Client: The target is adenosylcobinamide kinase from Eubacteriales: MKLIVGGMAQGKTAYLQKMAPRAVQNMADGRKWDWTSGEKPAAISHLEELIRRLLAEQEEPIAWLERYVKGSPKTVFLCTEVGNGIVPMKREERDWRETVGRACCMLAKQAHCVVRVSCGIGIVIKGEWQ

The starting minibinder is: SEELEEELARQLSNLIAFLKEVIAVLAYLIAKGSSPELIQEAYDNGKESYEKMMAEIEELIEKIEEEQ

The two are predicted to dock like this:
């Protein structure tokens, strides 16, 4: 499994399009993907928004992702790094940001490749892109 | 409206986080001795994204001004 992280608008999808265009052709959008559908996409974008939706449905996102990765070990996750703003937040937003952070830590431990994308520049921070 | 003002605050926070990362990556590339071409590519990508975010923020400000 691979993990691509980066801030909002930093070019994570463009990076994946360059590295694995077939994965982008079979990519689910975490903002709207039906995780109950039985689909097994090659990539899932906006993991932070999928986590928000899982929380809203009273699911446990970290446990859910652990189970998902066991069944789909070749998935590429694209996740926005959240929490670097300075706007006061509601408790729900703080809980969401903490959950995203913990989920990314768990995924990074399991991933054979982690890439951080900034201004369209990919920096491999764990393993190798293969 | 309160909803529009909350959205503006959220978008401004996103812009601040974005700009902090642009500065950080440019500083990293410069300190690493990256080619002028790579530094320019990062700057051009960052500028393009910044302009899109600012256009959305300006549109939101106009909506707020029209309400009040």
């Amino acid at each position: 499994m691979k993990l691509i992280v980066g801030g909002m608008a930093q070019g994570k999808t463009a990076y994946l399009q360059k590295m694995a265009p077939r994965a982008v052709q079979n990519m689910a959008d975490g903002r709207k993907w039906d995780w109950t559908s039985g689909e097994k996409p090659a990539a899932i974008s906006h993991l932070e928004e999928l986590i928000r939706r899982l929380l809203a449905e009273q699911e446990e996102p970290i446990a859910w992702l652990e189970r998902y990765v066991k069944g789909s070990p070749k998935t590429v996750f694209l996740c926005t790094e959240v929490g670097n703003g300075i706007v006061p937040m509601k408790r729900e937003e703080r809980d969401w940001r903490e959950t995203v952070g913990r989920a990314c830590c768990m995924l990074a431990k399991q991933a054979h490749c982690v890439v951080r994308v900034s201004c369209g520049i990919g920096i491999v921070i764990k393993g190798e892109w293969q | 409206s309160e909803e529009l003002e909350e959205e503006l605050a959220r978008q401004l926070s996103n812009l601040i986080a974005f700009l902090k990362e642009v500065i950080a990556v440019l500083a990293y590339l410069i300190a690493k001795g990256s080619s002028p071409e790579l530094i320019q590519e990062a700057y051009d990508n960052g500028k393009e994204s910044y302009e899109k975010m600012m256009a959305e923020i300006e549109e939101l400000i106009e909506k707020i001004e029209e309400e009040q």

Consultant: Every structure here, and every verdict on whether binding rises, falls or holds, is computed rather than measured.

Client: What does A9L+L12I+S49P do to the binder?

Consultant: It ranks higher and becomes the template for further mutations. In helix 2, P49 rests against target A9, replacing serine's hydrogen bond to that backbone. Binder E21 gains a hydrogen bond to target G7, though it nears the like-charged target E81, and binder M53 meets target M8. Neither helix 1 mutation makes steady contact, but credit can't be separated.

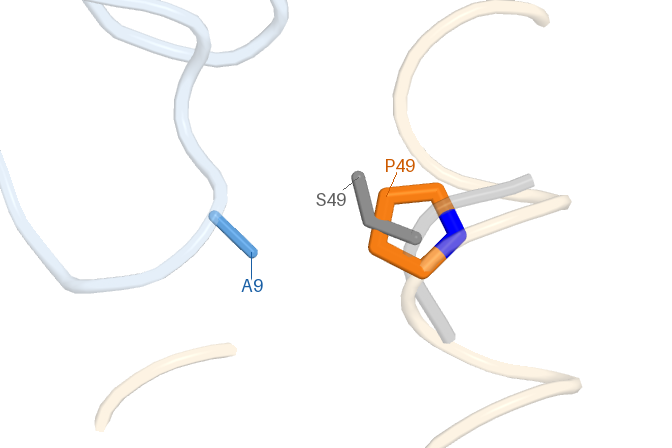
S49P beside target A9, with the old side chain gray, the new one orange and the target blue. These views use one predicted model apiece and draw its polar contacts as dashes; only those that persist from model to model count as bonds in the text.

Client: And A42I+G46D+M53S, all in helix 2?

Consultant: That ranks far lower, with no reliable placement on the target. Binder A42 and G46 lie by target I121 and C119, where larger side chains may not fit, and serine removes the methionine that met target M8.

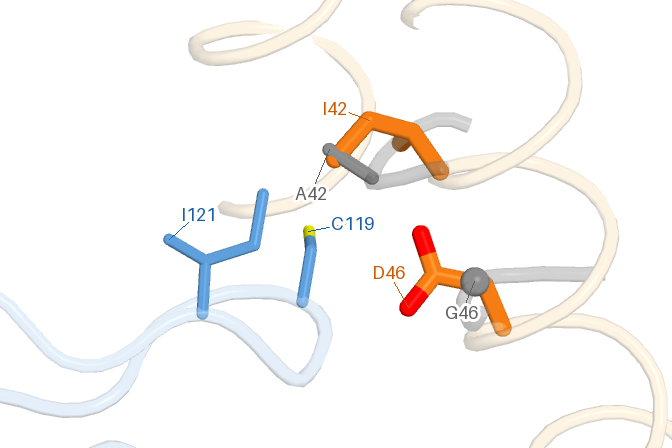
A42I and G46D near target C119 and I121.

Client: What about I16A+F18M+Y28M in helix 1?

Consultant: A much weaker binder is expected, and its position is uncertain. The original residues touch target I86, A9 and Q10, and I123, so trimming isoleucine and removing both rings plausibly sacrifices hydrophobic contact.

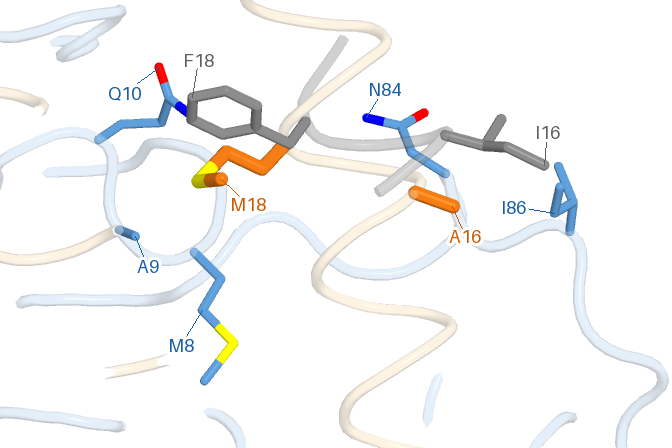
F18M and I16A with target A9, Q10 and I86.

Client: How does V22F+E41T+A42G fare?

Consultant: It ranks far lower and yields no convincing complex. Binder V22 touches target C119, while binder E41 and A42 meet target I121. Phenylalanine may be too bulky at 22, though the other mutations could contribute.

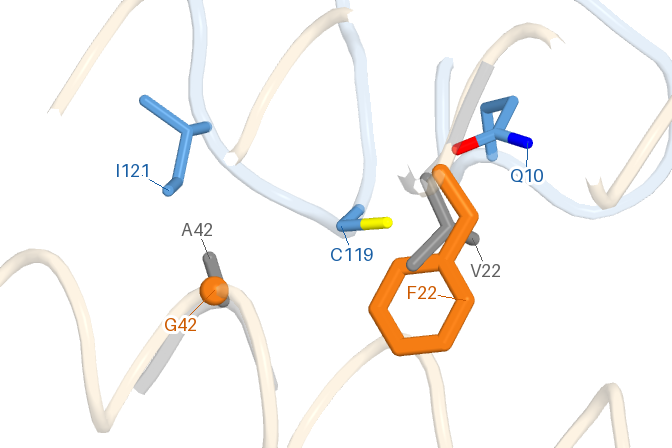
V22F and A42G near target C119 and I121.

Client: And two arginines, E21R+P49R?

Consultant: This mutant is expected to bind much more weakly, with no trustworthy arrangement. Binder E21 forms a salt bridge with target R116 and hydrogen bonds with target G7 and S118. Reversing its charge probably brings repulsion, while binder R49 may crowd target A9.

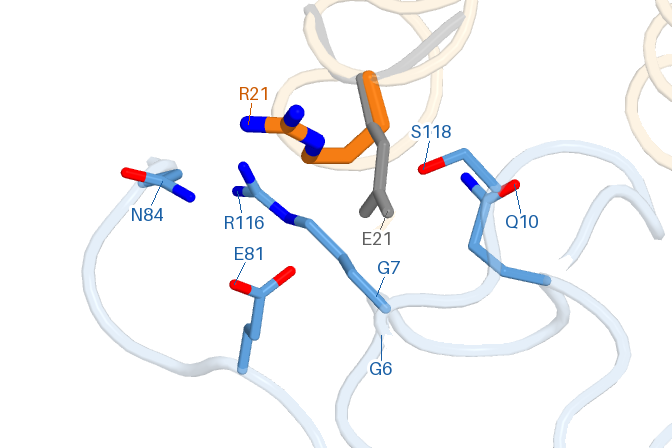
E21R among target G7, E81, R116 and S118.

Client: What comes of F18S+K20L+G46F?

Consultant: It ranks far lower, and its contacts are unresolved. Serine removes the ring against target A9 and Q10, leucine cannot make lysine's hydrogen bond to the target N84 backbone, and phenylalanine adds bulk near target C119. Any of these could matter.

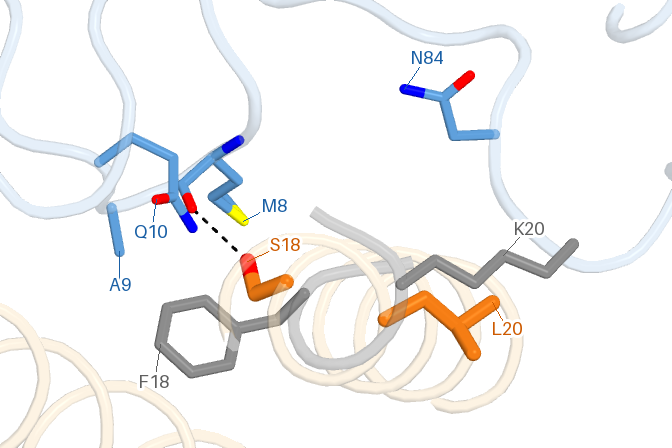
F18S and K20L with target A9, Q10 and N84.

Client: How about N14F+V22A+Y28F?

Consultant: The prediction is a much weaker binder with no dependable fit. These helix 1 positions meet target M8, C119 and I123, respectively. Added bulk at 14, reduced contact at 22 or the missing hydroxyl at 28 might be responsible.

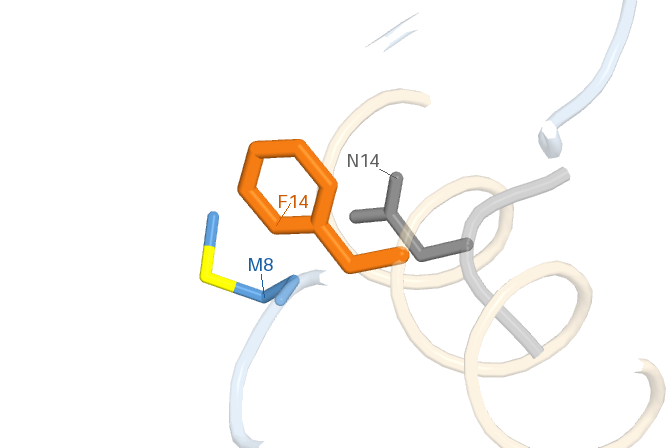
N14F beside target M8.

Client: And A17V+F18L+L38M?

Consultant: It ranks far lower. Binder V17 still meets target N84, and position 38 stays marginal, but binder L18 loses target A9 and only grazes target Q10. Contact with target I86 and hydrogen bonds to target N84 and G7 also disappear, suggesting that helix 1 sits less snugly.

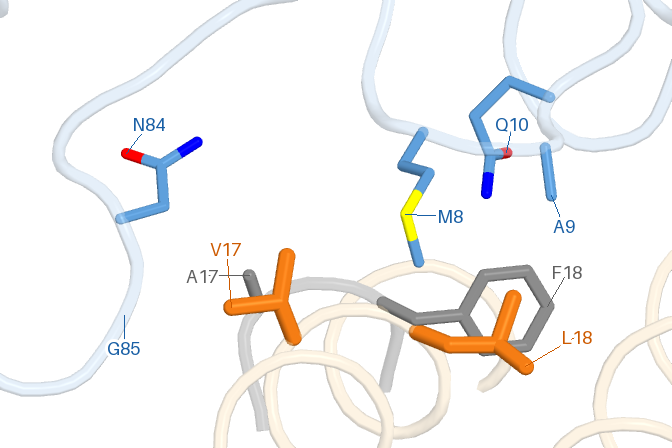
A17V and F18L near target A9, Q10 and N84.

Client: Where does A17I+A42G+M53A land?

Consultant: About level, so the template stays. Binder I17 reaches target G85 as well as N84, while binder G42 and A53 give up contact. Binder F18 shifts from target Q10 to M8, and binder V25 and L29 pick up target I121. These gains may offset the losses, which include hydrogen bonds to target N84 and G7.

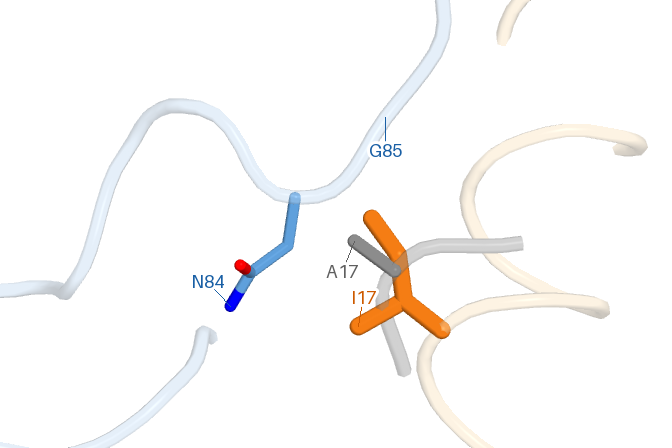
A17I beside target N84 and G85.

Client: What does V25T+L38I do?

Consultant: It ranks lower. Binder T25 keeps valine's contacts with target S118 and C119, but a hydroxyl may suit that spot less than a methyl. Binder positions 38 and 41 lose touch with target I121, and binder E21 fits less closely against target S118.

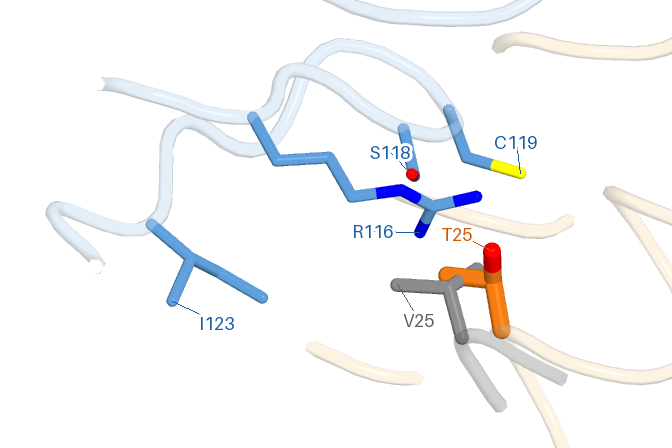
V25T near target S118 and C119.

Client: And V25F+E66A?

Consultant: This is expected to be a stronger binder and becomes the template. Binder F25 keeps target S118 and C119 and extends to the hydrophobic strand residues I121 and I123 of the target. Binder L38 replaces E41 against target I121, though binder E21 loses some contact with target S118. Position 66 has no steady contact, so the ring is the likelier cause.

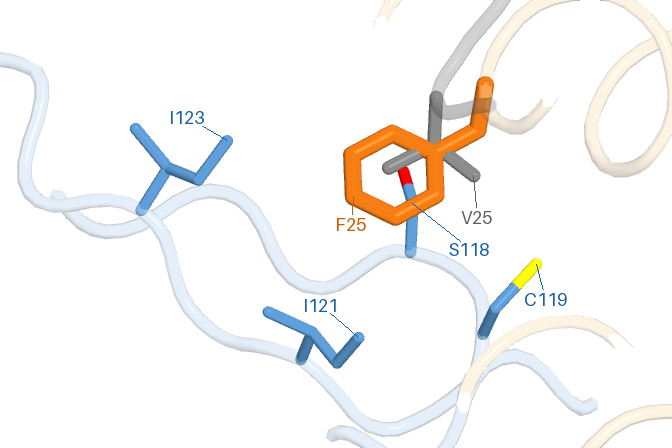
V25F with target S118, C119, I121 and I123.

Client: What about N14D+E67S?

Consultant: The ranking is essentially unchanged, and neither mutation is kept. Aspartate, similar in size to asparagine, still touches target M8, and binder position 67 stays clear of the interface.

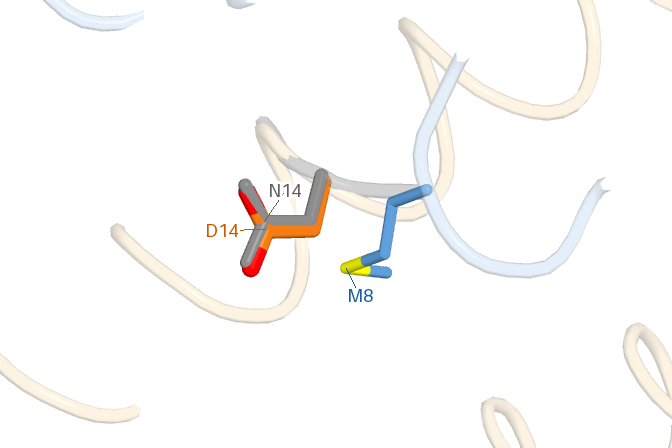
N14D beside target M8.

Client: How does N14F+E21F+F25L compare?

Consultant: It ranks far lower and cannot be placed with confidence. Phenylalanine at 21 cannot reproduce glutamate's salt bridge or hydrogen bonds, and leucine at 25 probably covers less of target I121 and I123. The effect of N14F, beside target M8, is again not isolated.

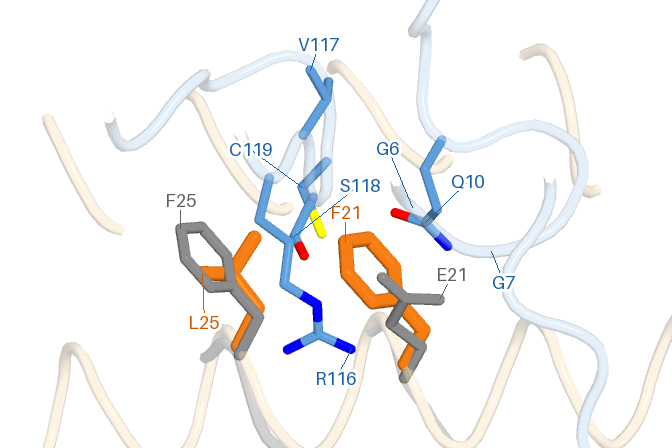
E21F and F25L laid onto the template's pose, near target G7, R116, S118 and C119.

Client: And I16V+A42G+N45R?

Consultant: Much weaker binding is expected. Binder V16 still touches target I86, and position 42 remains peripheral. Binder R45 trades asparagine's hydrogen bond to the target C119 backbone for one to target G120. The original bond may matter, but the contacts don't readily explain so large a drop.

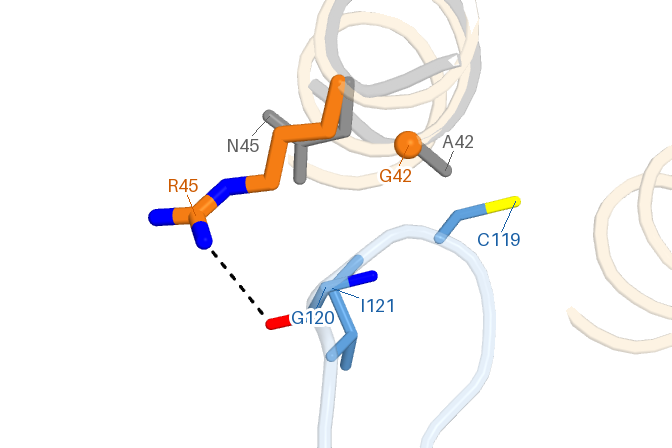
N45R and A42G near target C119, G120 and I121.

Client: What happens with three tyrosines, F18Y+K20Y+A42Y?

Consultant: The mutant ranks far lower, with no settled arrangement. Binder F18 already lies against target A9 and Q10, perhaps leaving no room for a hydroxyl. Binder K20 and A42 only brush the target, but large rings need not fit there.

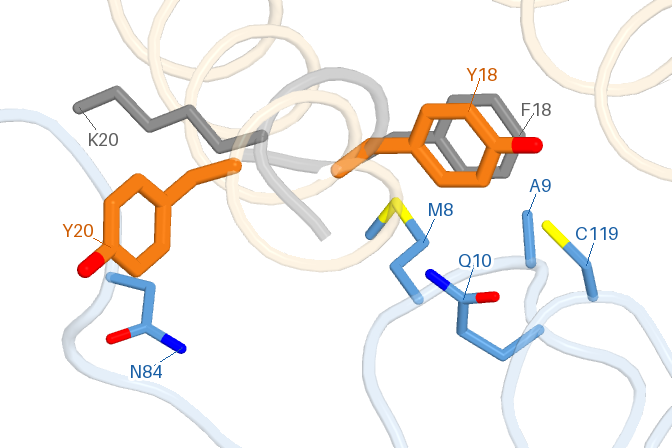
F18Y and K20Y with target A9, Q10 and N84.

Client: And L9I+A42N+M53F?

Consultant: It is expected to be a far weaker binder, and its contacts are uncertain. Binder L9 has no steady contact, so suspicion falls on a larger residue near target C119 and I121, or a rigid ring replacing flexible methionine against target M8.

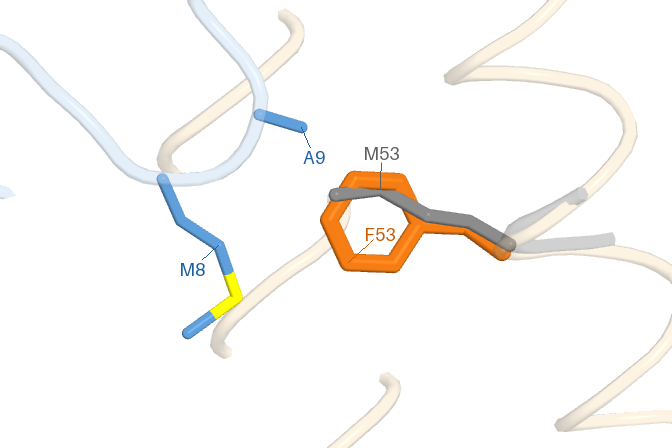
M53F near target M8 and A9.

Client: How about S13D+L38N+A42M?

Consultant: That ranks far lower, without a credible complex. Binder S13 hydrogen-bonds to the target I86 backbone, and aspartate lacks its donor hydroxyl. Asparagine also replaces a hydrophobic partner of target I121, while methionine may overfill position 42.

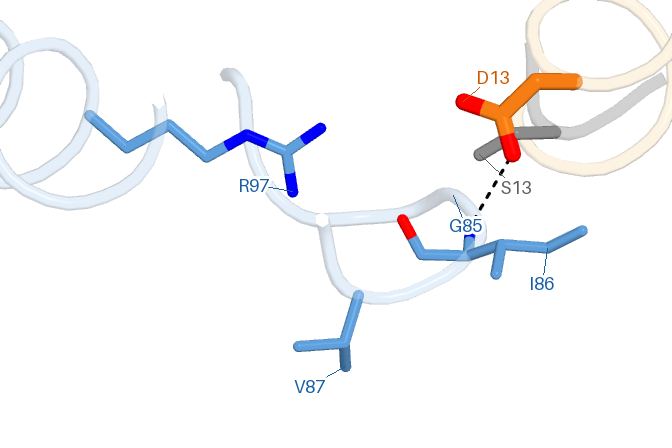
S13D near target I86, V87 and R97.

Client: What does L38E+N45L give?

Consultant: A much weaker predicted binder, with no clear placement. Glutamate puts charge by hydrophobic target I121, and leucine cannot make asparagine's hydrogen bond to the target C119 backbone. Both are plausible costs.

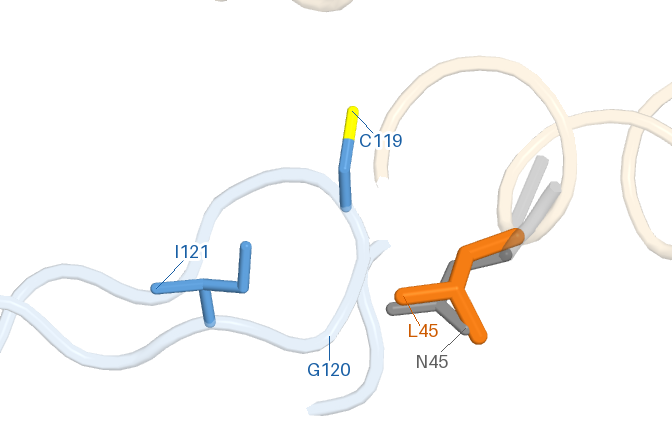
N45L with target C119, G120 and I121.

Client: And V22S+A27K+E56D?

Consultant: It ranks higher and is carried forward. Binder S22 exchanges valine's contact with target C119 for a hydrogen bond to target Q10, and binder N45 gains contact with target G120. Positions 27 and 56 make no steady contact, so serine is the likely contributor, though it isn't isolated.

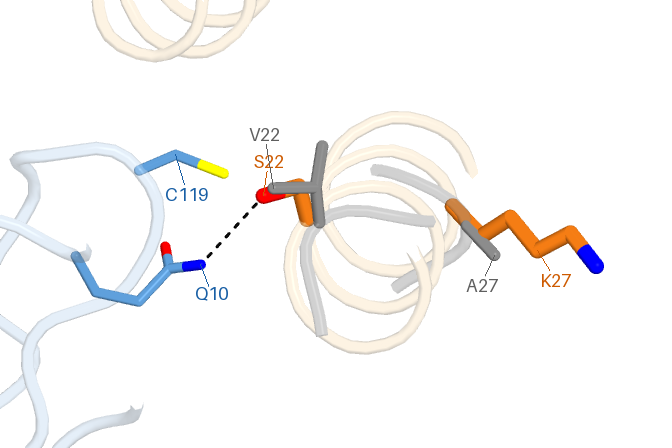
V22S and A27K, with target Q10 and C119.

Client: Which design is best overall?

Consultant: The one carrying A9L+L12I+V22S+V25F+A27K+S49P+E56D+E66A, which ranks far higher than the start and has a confidently predicted interface: SEELEEELLRQISNLIAFLKESIAFLKYLIAKGSSPELIQEAYDNGKEPYEKMMADIEELIEKIEAEQ

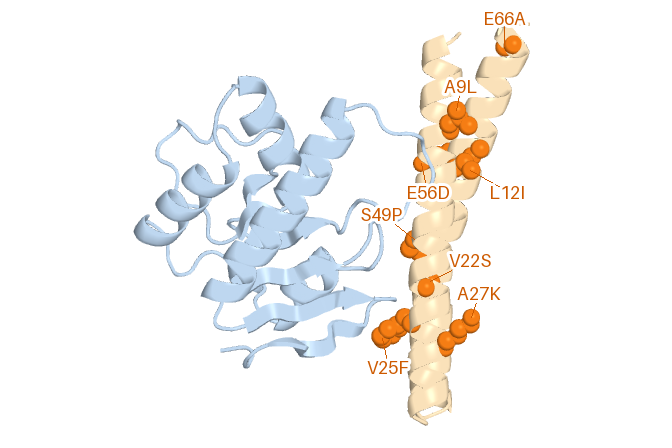
The final complex, with the target pale blue, the binder pale orange and side chains that differ from the start as orange spheres.

Client: What does this target want from a binder?

Consultant: In helix 1, the predictions favor glutamate at 21 for target R116, S118 and G7, flanked by phenylalanines: at 18 against target A9 and Q10, and at 25 across target S118, C119, I121 and I123. Serines at 13 and 22 supply hydrogen bonds to target I86 and Q10, while binder I16 and Y28 cover target I86 and I123. In helix 2, they favor leucine at 38 against target I121 and asparagine at 45 for the target C119 backbone.

They disfavor replacing binder F18, E21 or N45, putting polar residues at 25 or 38, and adding bulk at 42 or 46. Those cautions are inferences, because each comes from mutants carrying several mutations.